Acyl carrier proteins carry growing acyl chains during fatty acid synthesis. The target here is one from Sporomusaceae, and the binder is an antibody Fv with one heavy and one light chain. The site poses a mixed chemical problem: greasy residues (target Leu40, Phe42, Trp44, Ile62) lie among acidic ones (target Asp38, Asp48, Glu50, Glu51) and small polar ones (target Ser39, Ser43, Ser60). A binder has to cover the grease without leaving charges or polar groups unsatisfied. The structures are models, and every verdict on binding below is a computed estimate of interface quality that no experiment has tested.

Target sequence: MDVNEIEKVIRGILAERVPGLKAEDIAPQAELSSLGLDSLAFSWVLADMEEAFDIVMQGSDILHLKTLAAAVEYVAKRLQKA

Starting binder, heavy then light chain: VH: QVQLVESGGGLIQPGGSLRLSCAVSGFSIHRLPQTWVRQAPGKGLEWVSVISRRGKTTYADSVVGRFTISRDNSKNTLYLQMNSLRAEDTAVYYCASAGWFSGFLLLIFYWGQGTLVTVSS VL: DIQMTQSPSTLSASVGDRVTITCRASQSIESNLAWYQQKPGKAPKLLIYDGSTLESGVPSRFSGSGSGTEFTLTISSLQPDDFATYYCQQSDENLRVTFGQGTKVDIK

In silico complex, binder last:
Amino acid sequence: MDVNEIEKVIRGILAERVPGLKAEDIAPQAELSSLGLDSLAFSWVLADMEEAFDIVMQGSDILHLKTLAAAVEYVAKRLQKA
Amino acid sequence: QVQLVESGGGLIQPGGSLRLSCAVSGFSIHRLPQTWVRQAPGKGLEWVSVISRRGKTTYADSVVGRFTISRDNSKNTLYLQMNSLRAEDTAVYYCASAGWFSGFLLLIFYWGQGTLVTVSS
Amino acid sequence: DIQMTQSPSTLSASVGDRVTITCRASQSIESNLAWYQQKPGKAPKLLIYDGSTLESGVPSRFSGSGSGTEFTLTISSLQPDDFATYYCQQSDENLRVTFGQGTKVDIK
Repeated sequence: MDVNEIEKVIRGILAERVPGLKAEDIAPQAELSSLGLDSLAFSWVLADMEEAFDIVMQGSDILHLKTLAAAVEYVAKRLQKA
Repeated sequence: QVQLVESGGGLIQPGGSLRLSCAVSGFSIHRLPQTWVRQAPGKGLEWVSVISRRGKTTYADSVVGRFTISRDNSKNTLYLQMNSLRAEDTAVYYCASAGWFSGFLLLIFYWGQGTLVTVSS
Repeated sequence: DIQMTQSPSTLSASVGDRVTITCRASQSIESNLAWYQQKPGKAPKLLIYDGSTLESGVPSRFSGSGSGTEFTLTISSLQPDDFATYYCQQSDENLRVTFGQGTKVDIK
């Protein structure tokens, strides 16, 4: 799965979990905390990513997922090691 | 709309067994950790058990060896099998769904309304 | 297991009072602590996570502080809706969850 496909999937997950957010409107360097995610929505985003990419996220690794671009890079690295 | 509905509570004698069920609607239960939390009448919350997204189970010391958490993903239902019941197991039992957050914090977001289990002679 | 001890067990307060509730862990839990509010006959509601972060929709009169072993929930000006029981909660890497015993806030 290439980086563009990973980004498209993550954009879809974020847009689904934040009312009124359009996937195309998410700036790659915008902090995910600024998108209107509360703790419930963020927990669902993590669950959706684990299922979509068939990965297991570790608690400390989640601290590195601050932007869309960082999340895409994280998933790309995880899929390479798999 | 997420709903969790417990059932299976009732009156049972010490040493008896009960199986609690929790029907979940609004999402597939394998997507989040599921947990049981109990509350004795007039007392505080006590965590009982959790089943992780991948099926790992963990139990409170007060119930380990007597209670078993399980789920049936095809029925979207969480279970708690309670054996060798004691008077101190008398409580309202809540099923609940949780999510991981930063570090190891498990946040409990969705709660049922509870089912009462009374263990007395 | 990590023990979570709340104090006080009960308190009486009037509308407008500043209320402080403390939660102590038997060992460091860093910031892995949540606070819940429970009203009679209802399921708990998440108020604060990561020790100090307010959940969406929670009034700003609620605040949390602390890390390591000692944590505080503060209500800056108690409102009628705030008479309830409050619980702290932690969890560890092995999926073990512990609640404090609770603090009941009663009307004076």

Residues are numbered sequentially along each chain. At the start, heavy Arg31 and Arg53 pair with target acids, while heavy Phe27, Leu32, Phe101, Phe109 and Tyr110 cover greasy and small residues. Each variant below is made on the working design, the best found up to that point.

Problem: Heavy Arg54, in CDR-H2, forms a salt bridge with target Asp54 and packs against target Val56. What does the edit Arg54Gly do?

Solution: The modelled interface improves, and the edit is carried forward. Gly54 only grazes target Val56, but heavy Arg53 now hydrogen-bonds to the backbone of target Ile55, and heavy Phe104 packs against target Ser60. These new contacts may repay the lost salt bridge.

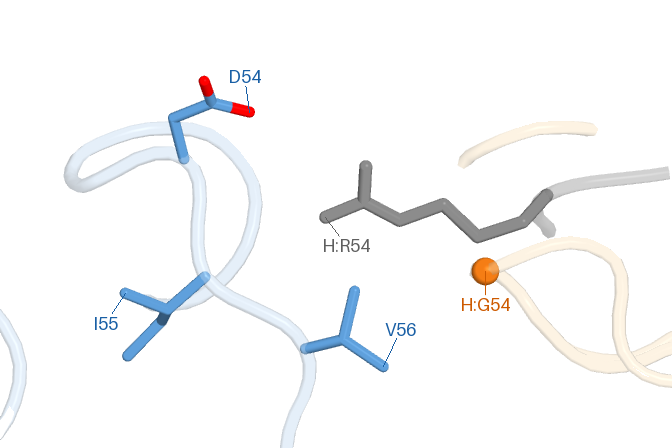
Heavy Arg54Gly, with the old side chain in gray, the new one in orange and target Asp54, Ile55 and Val56 in blue. Throughout, dashed lines are the polar contacts of just the one model drawn; some don't hold up in repeat predictions, and the text doesn't count them.

Problem: Heavy Phe109, in CDR-H3, lies against target Ser39, Leu40 and Ser43. Can a smaller greasy residue serve, as in Phe109Leu?

Solution: Predicted affinity falls, so Phe109 stays. Leu109 keeps target Leu40 but loses both serines, probably because its side chain is smaller than the aromatic ring.

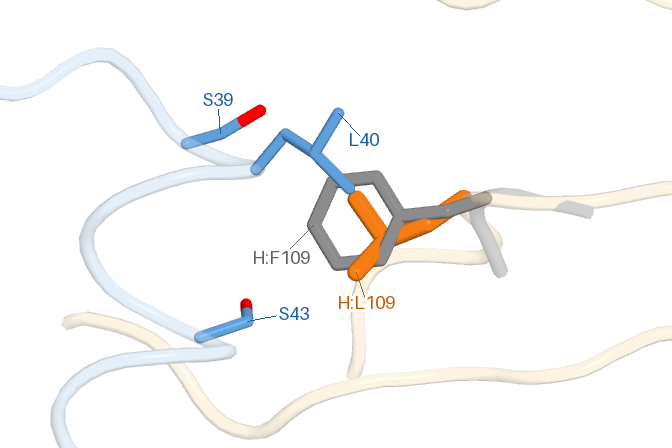
Heavy Phe109Leu beside target Ser39, Leu40 and Ser43.

Problem: Heavy Phe104, also in CDR-H3, packs on target Gly59 and Ser60. What follows from removing the whole side chain with Phe104Gly?

Solution: This edit is computed to be favorable and joins the working design. Gly104 makes only slight contact with target Gly59, and heavy Phe101 no longer packs on target Ser39. In exchange, light Glu93 hydrogen-bonds to target Ser60 and to its backbone. A polar partner plausibly suits this serine better than a greasy ring does.

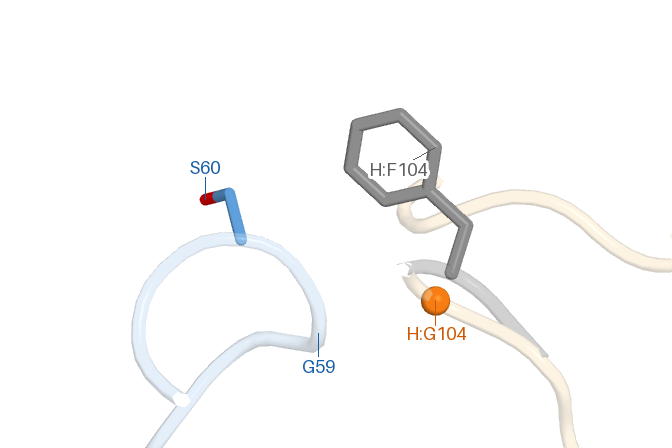
Heavy Phe104Gly beside target Gly59 and Ser60.

Problem: Heavy Trp100, in CDR-H3, makes a backbone hydrogen bond to target Ser43 and packs on target Gly59 and Ile62. Is a smaller aromatic enough, as in Trp100Phe?

Solution: Here the edit is predicted to impair binding, and Trp100 is kept. Phe100 retains all of those contacts, and heavy Phe101 regains target Ser39. The likelier cost lies nearby: heavy Arg53 loses a hydrogen bond to the backbone of target Glu50, and light Glu93 loses one to target Ser60.

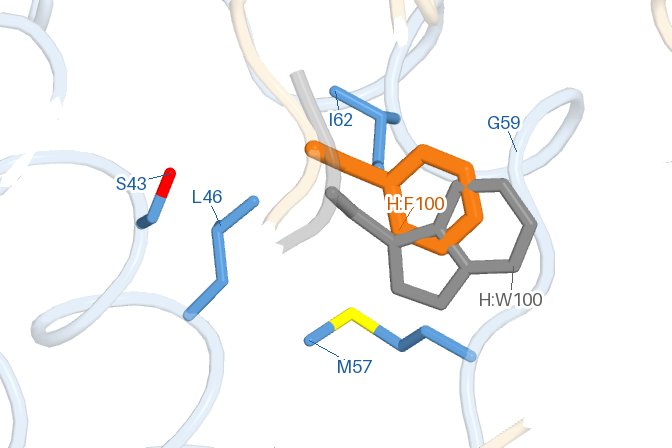
Heavy Trp100Phe beside target Ser43, Leu46, Met57, Gly59 and Ile62.

Problem: Heavy Tyr110, near the end of CDR-H3, packs on target Leu40 and Trp44 and hydrogen-bonds to Trp44. What if only a small hydroxyl side chain remains, as in Tyr110Ser?

Solution: The modelled interface deteriorates sharply, and the working design is unchanged. Ser110 has no steady target contact. Heavy Arg31 and Trp100 pick up contacts with target Ala47, Glu51 and Leu46, while heavy His30 and Arg53 lose polar ones with Glu50 and Glu51. Serine is probably too small to replace the aromatic ring.

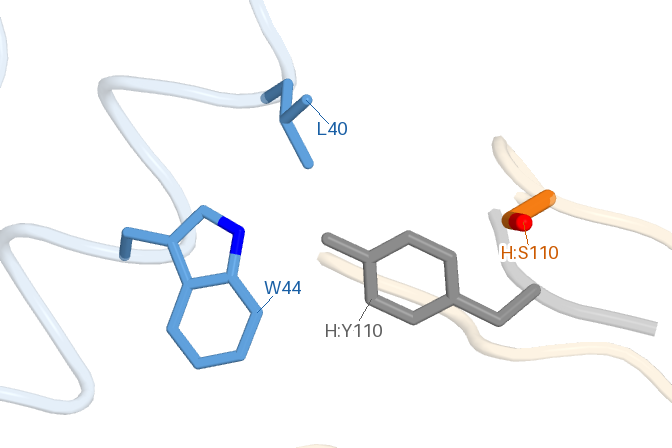
Heavy Tyr110Ser beside target Leu40 and Trp44.

Problem: Heavy Leu32, in CDR-H1, packs on target Trp44. Would a larger aromatic cover more, as in Leu32Phe?

Solution: It does cover more, yet predicted affinity falls and Leu32 remains. Phe32 reaches target Ser43, Trp44 and Ala47, and heavy Arg31 gains a salt bridge with target Glu51. Against that, heavy Arg53 loses its own salt bridge with Glu51 and its hydrogen bond to the backbone of Glu50, and heavy Trp100 loses its backbone bond to target Ser43. The added bulk may disturb these neighbors.

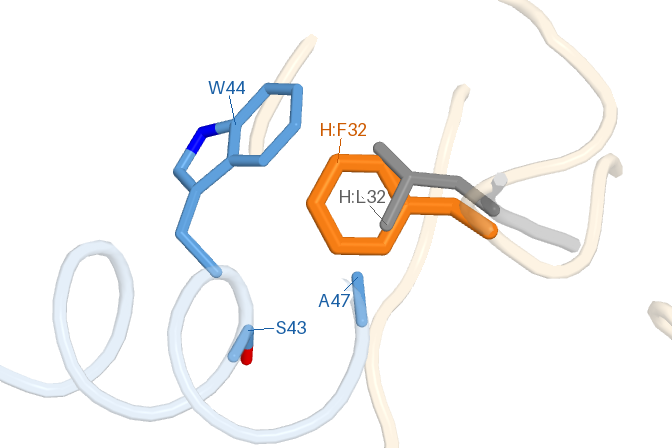
Heavy Leu32Phe beside target Ser43, Trp44 and Ala47.

Problem: Heavy Phe27 and Leu32 pack on target Trp44, Tyr110 packs on target Leu40 and Trp44 and hydrogen-bonds to the latter, and Leu107 just meets target Ser39. What happens with heavy Phe27Trp + Leu32Pro + Leu107Ser + Tyr110Arg?

Solution: The combination is computed to be strongly unfavorable and is dropped. The model cannot place the variant on the target with confidence, so there are no new contacts to interpret. Losing greasy cover around target Trp44 is a plausible cause, but the four edits cannot be separated.

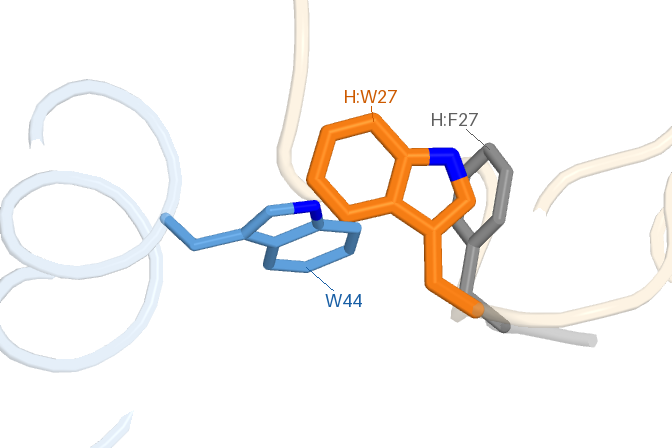
Heavy Phe27Trp beside target Trp44, with the variant laid onto the earlier design's pose.

Problem: Heavy Trp100 bonds through its backbone to target Ser43 and packs on Gly59 and Ile62; heavy Phe109 packs on target Ser39, Leu40 and Ser43. Light Asn94 and Val97, in CDR-L3, have no steady target contact. How does heavy Trp100Phe + Phe109His + light Asn94Asp + Val97Ile fare?

Solution: The variant is predicted to improve binding, and all four edits are carried forward. Phe100 keeps its earlier contacts and adds target Gln58. His109 holds the same three residues and adds a hydrogen bond to Ser43, while heavy Tyr110 loses its packing on target Trp44. A ring that is also polar may suit the serines, though no single edit can claim the gain. The light-chain edits still touch nothing steadily.

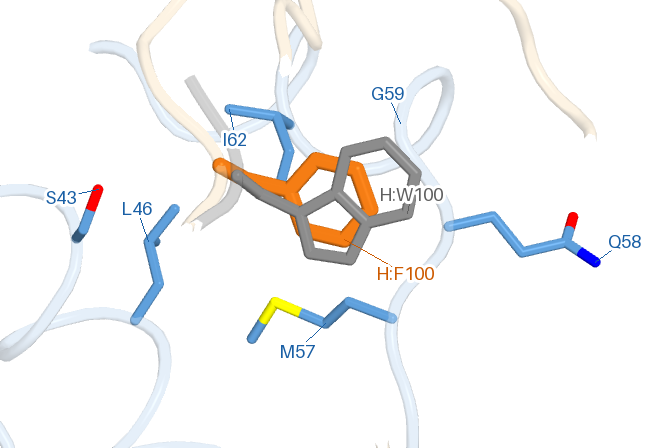
Heavy Trp100Phe beside target Ser43, Leu46, Met57, Gln58, Gly59 and Ile62.

Problem: Heavy Ser102 packs on target Phe42, and heavy Gly104 lightly meets target Gly59 and Ile62. Light Tyr49, a framework residue, packs on target Ser39, and light Ser56, in CDR-L2, brushes target Asp38. What do heavy Ser102Ala + Gly104Tyr + light Tyr49Gln + Ser56Thr do together?

Solution: Predicted affinity falls steeply, and none of the edits is kept. Ala102 loses target Phe42, Tyr104 packs on target Ser60, Gln49 still packs on Ser39, and Thr56 gains a hydrogen bond to Asp38. Elsewhere, heavy Arg53 loses its salt bridge with target Glu51, His109 its packing on Ser43, and light Glu93 its bond to the backbone of Ser60. Tyrosine's bulk may crowd Glu93, but the edits are not isolated.

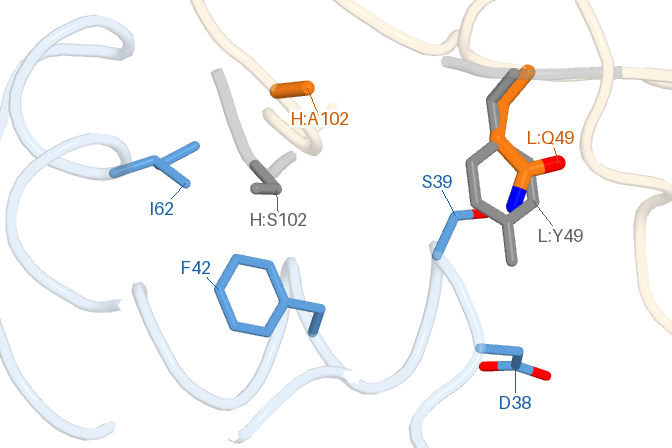
Light Tyr49Gln and heavy Ser102Ala beside target Asp38, Ser39, Phe42 and Ile62.

Problem: Heavy Phe100 makes its backbone bond to target Ser43 and packs on Gln58, Gly59 and Ile62. Heavy Gly54, heavy Gly99 and light Ser56 only skim target Val56, Ser43 and Asp38 respectively. What is the effect of heavy Gly54Ser + Gly99Ser + Phe100Ile + light Ser56Thr?

Solution: The modelled interface becomes much worse, and the working design stands. Ser99 packs on and hydrogen-bonds to target Ser43, and Thr56 packs on Asp38, but Ser54 has no steady contact. Ile100 loses the backbone bond and makes only weak contacts. Heavy His30 and Arg53 also lose polar contacts with target Glu51, although Arg31 gains a salt bridge there. The loss of the aromatic ring may contribute, though the group hides each edit's share.

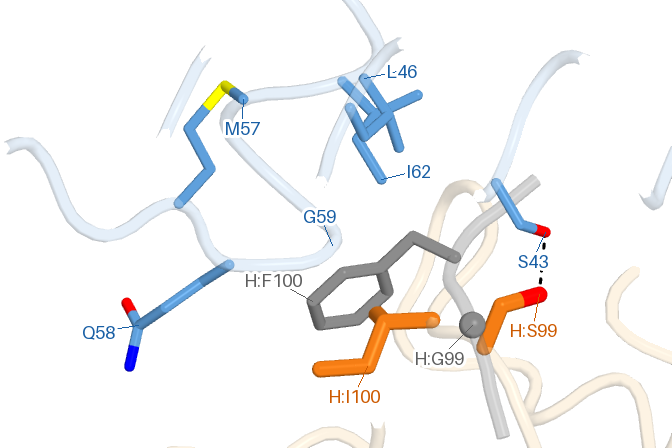
Heavy Phe100Ile and Gly99Ser beside target Ser43, Leu46, Met57, Gln58, Gly59 and Ile62.

Problem: Heavy Gly104 lies lightly against target Gly59 and Ile62. Does a modest polar side chain help, as in Gly104Asn?

Solution: The edit is computed to be unfavorable, so Gly104 remains. Asn104 makes only light contact with target Gly59 and Ser60. Light Glu93 loses both hydrogen bonds to Ser60, and heavy Phe100 loses its packing on Gly59. Even this added size may interfere with Glu93.

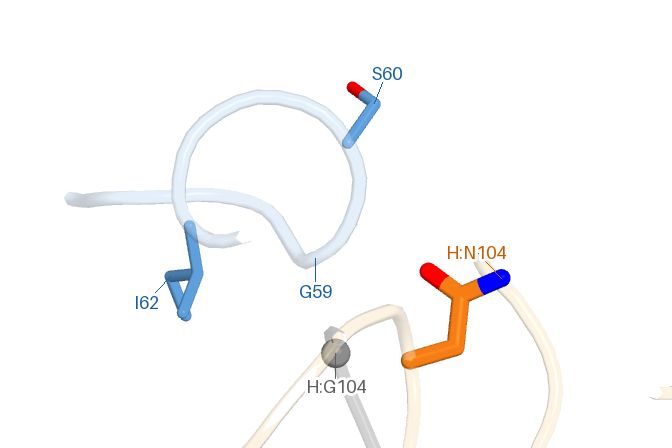
Heavy Gly104Asn beside target Gly59, Ser60 and Ile62.

Problem: Heavy His30 hydrogen-bonds to target Glu51. Phe100 has its backbone bond to Ser43 and packs on Gln58, Gly59 and Ile62; Phe101 packs on target Ser39 and Phe42, and Ser102 on Phe42. What comes of heavy His30Phe + Phe100Leu + Phe101Leu + Ser102Gly?

Solution: Binding is predicted to be badly impaired, and the edits are discarded. Phe30 has no steady contact, Leu100 keeps the backbone bond but packs only on Ile62, Leu101 keeps only Ser39, and Gly102 merely skims Phe42 and Ile62. Light Glu93 loses both bonds to Ser60, and the salt bridge to Glu51 passes from heavy Arg53 to Arg31. Reduced aromatic cover is a likely factor, but the shares are unknown.

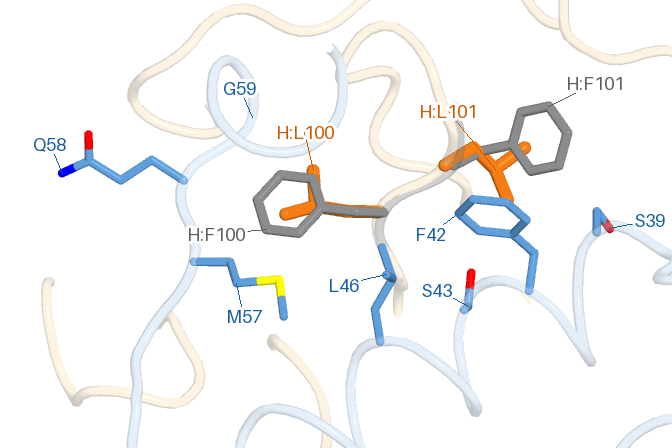
Heavy Phe100Leu and Phe101Leu beside target Ser39, Phe42, Ser43, Leu46, Met57, Gln58 and Gly59.

Problem: Heavy Ser28, in CDR-H1, has no steady target contact. Does a positive charge help near this acidic surface, as in Ser28Lys?

Solution: Predicted affinity is essentially unchanged, and Ser28 is retained. Lys28 makes no steady contact either, so its charge probably has no close partner.

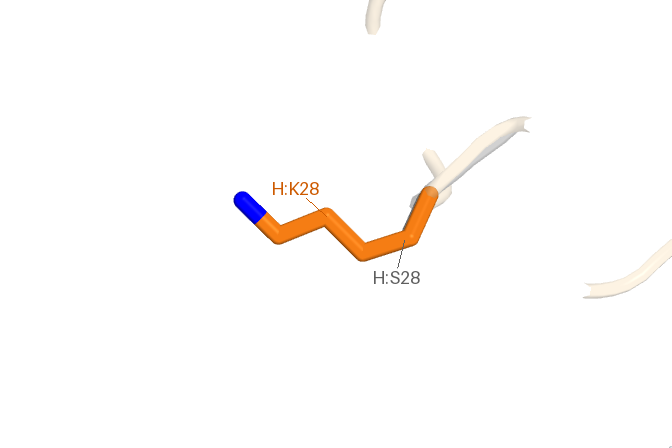
Heavy Ser28Lys, with no target residue close enough to be drawn.

Problem: Light Thr53, in CDR-L2, also lacks a steady target contact. Does the slightly smaller Thr53Ser matter?

Solution: The modelled interface stays about level, and Thr53 is kept. Ser53 makes no steady contact, which fits a small change away from the target.

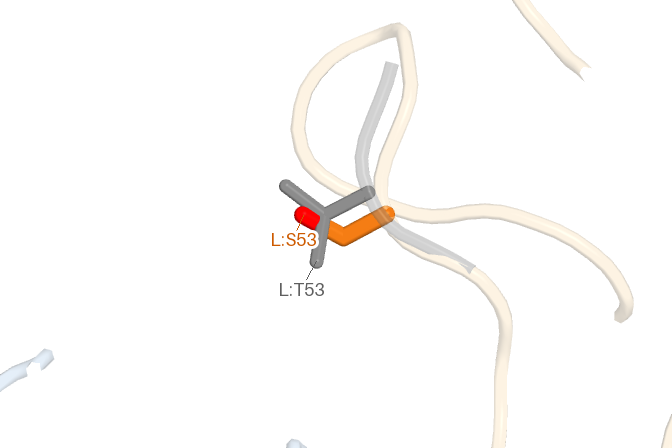
Light Thr53Ser, with no target residue close enough to be drawn.

Problem: Heavy Phe100 bonds through its backbone to target Ser43 and packs on Gln58, Gly59 and Ile62. Can a polar, non-aromatic side chain take over, as in Phe100Gln?

Solution: Predicted affinity falls, and Phe100 stays. Gln100 keeps the backbone bond but packs only on target Ile62. Light Glu93 gains a bond to the backbone of Gly59 and loses one to Ser60. A polar chain is probably a poorer match than an aromatic ring for greasy Ile62.

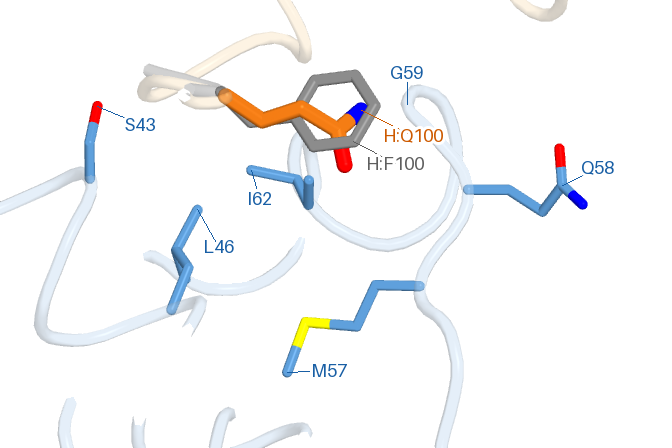
Heavy Phe100Gln beside target Ser43, Leu46, Met57, Gln58, Gly59 and Ile62.

Problem: Heavy Leu107, in CDR-H3, makes only slight contact with target Ser39. Is its side chain dispensable, as Leu107Gly would test?

Solution: The interface is predicted to deteriorate severely, and Leu107 is retained. The model no longer places the residue confidently at the target. So slight a contact does not explain so large a loss; leucine may matter more to the loop than to the target.

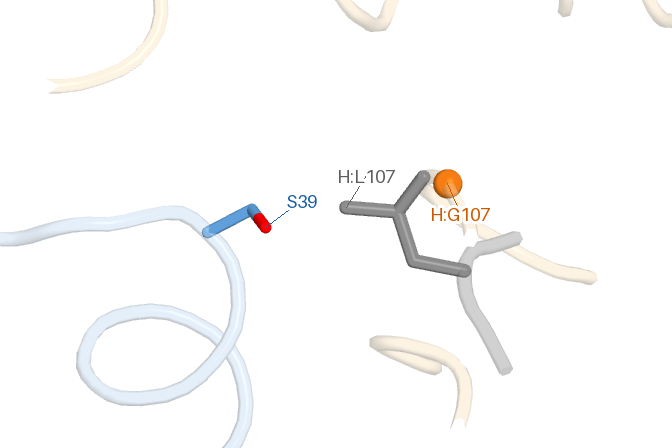
Heavy Leu107Gly beside target Ser39.

The best design overall is therefore the one carrying heavy Arg54Gly, Trp100Phe, Phe104Gly and Phe109His with light Asn94Asp and Val97Ile. Its predicted interface is far better than the starting one.

Final binder, heavy then light chain: VH: QVQLVESGGGLIQPGGSLRLSCAVSGFSIHRLPQTWVRQAPGKGLEWVSVISRGGKTTYADSVVGRFTISRDNSKNTLYLQMNSLRAEDTAVYYCASAGFFSGGLLLIHYWGQGTLVTVSS VL: DIQMTQSPSTLSASVGDRVTITCRASQSIESNLAWYQQKPGKAPKLLIYDGSTLESGVPSRFSGSGSGTEFTLTISSLQPDDFATYYCQQSDEDLRITFGQGTKVDIK

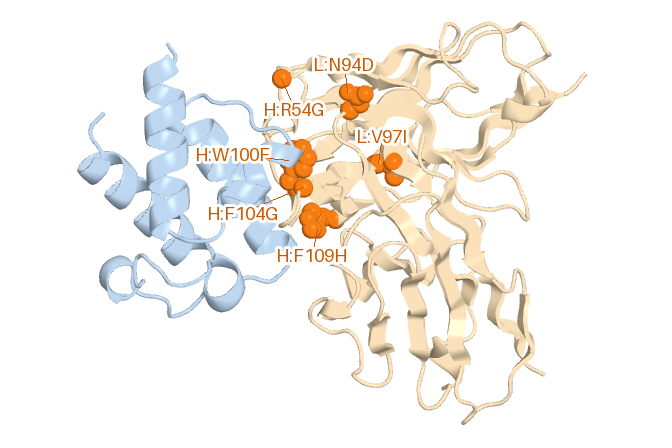
The whole final complex, with the target in pale blue, the binder in pale orange and the side chains that differ from the start as orange spheres.

For this target, the predictions favor a heavy chain that covers the greasy surface with well-fitted side chains. Tyr110 is the clearest case, since serine alone is very costly there. Leu32 is preferred to the larger phenylalanine beside target Trp44. Position 100 favors an aromatic: glutamine alone is unfavorable, and isoleucine and leucine appear only in losing groups. Tryptophan or phenylalanine may suit it best depending on the surroundings. Position 109 wants a ring, with leucine poorer and histidine present in a favorable group.

Near target Ser60, heavy position 104 is best left as glycine, leaving light Glu93 free to hydrogen-bond. Phenylalanine and asparagine are both poorer there, and tyrosine falls in a losing group. Heavy Arg31 and Arg53 offer positive charge to target Asp48, Glu50 and Glu51, though neither was varied. Charge alone is no guarantee: Arg54 is better as glycine, and Lys28 adds nothing. Leu107 deserves protection despite its slight contact. What to avoid is bulk that disturbs neighboring contacts, and the loss of aromatic cover in CDR-H3.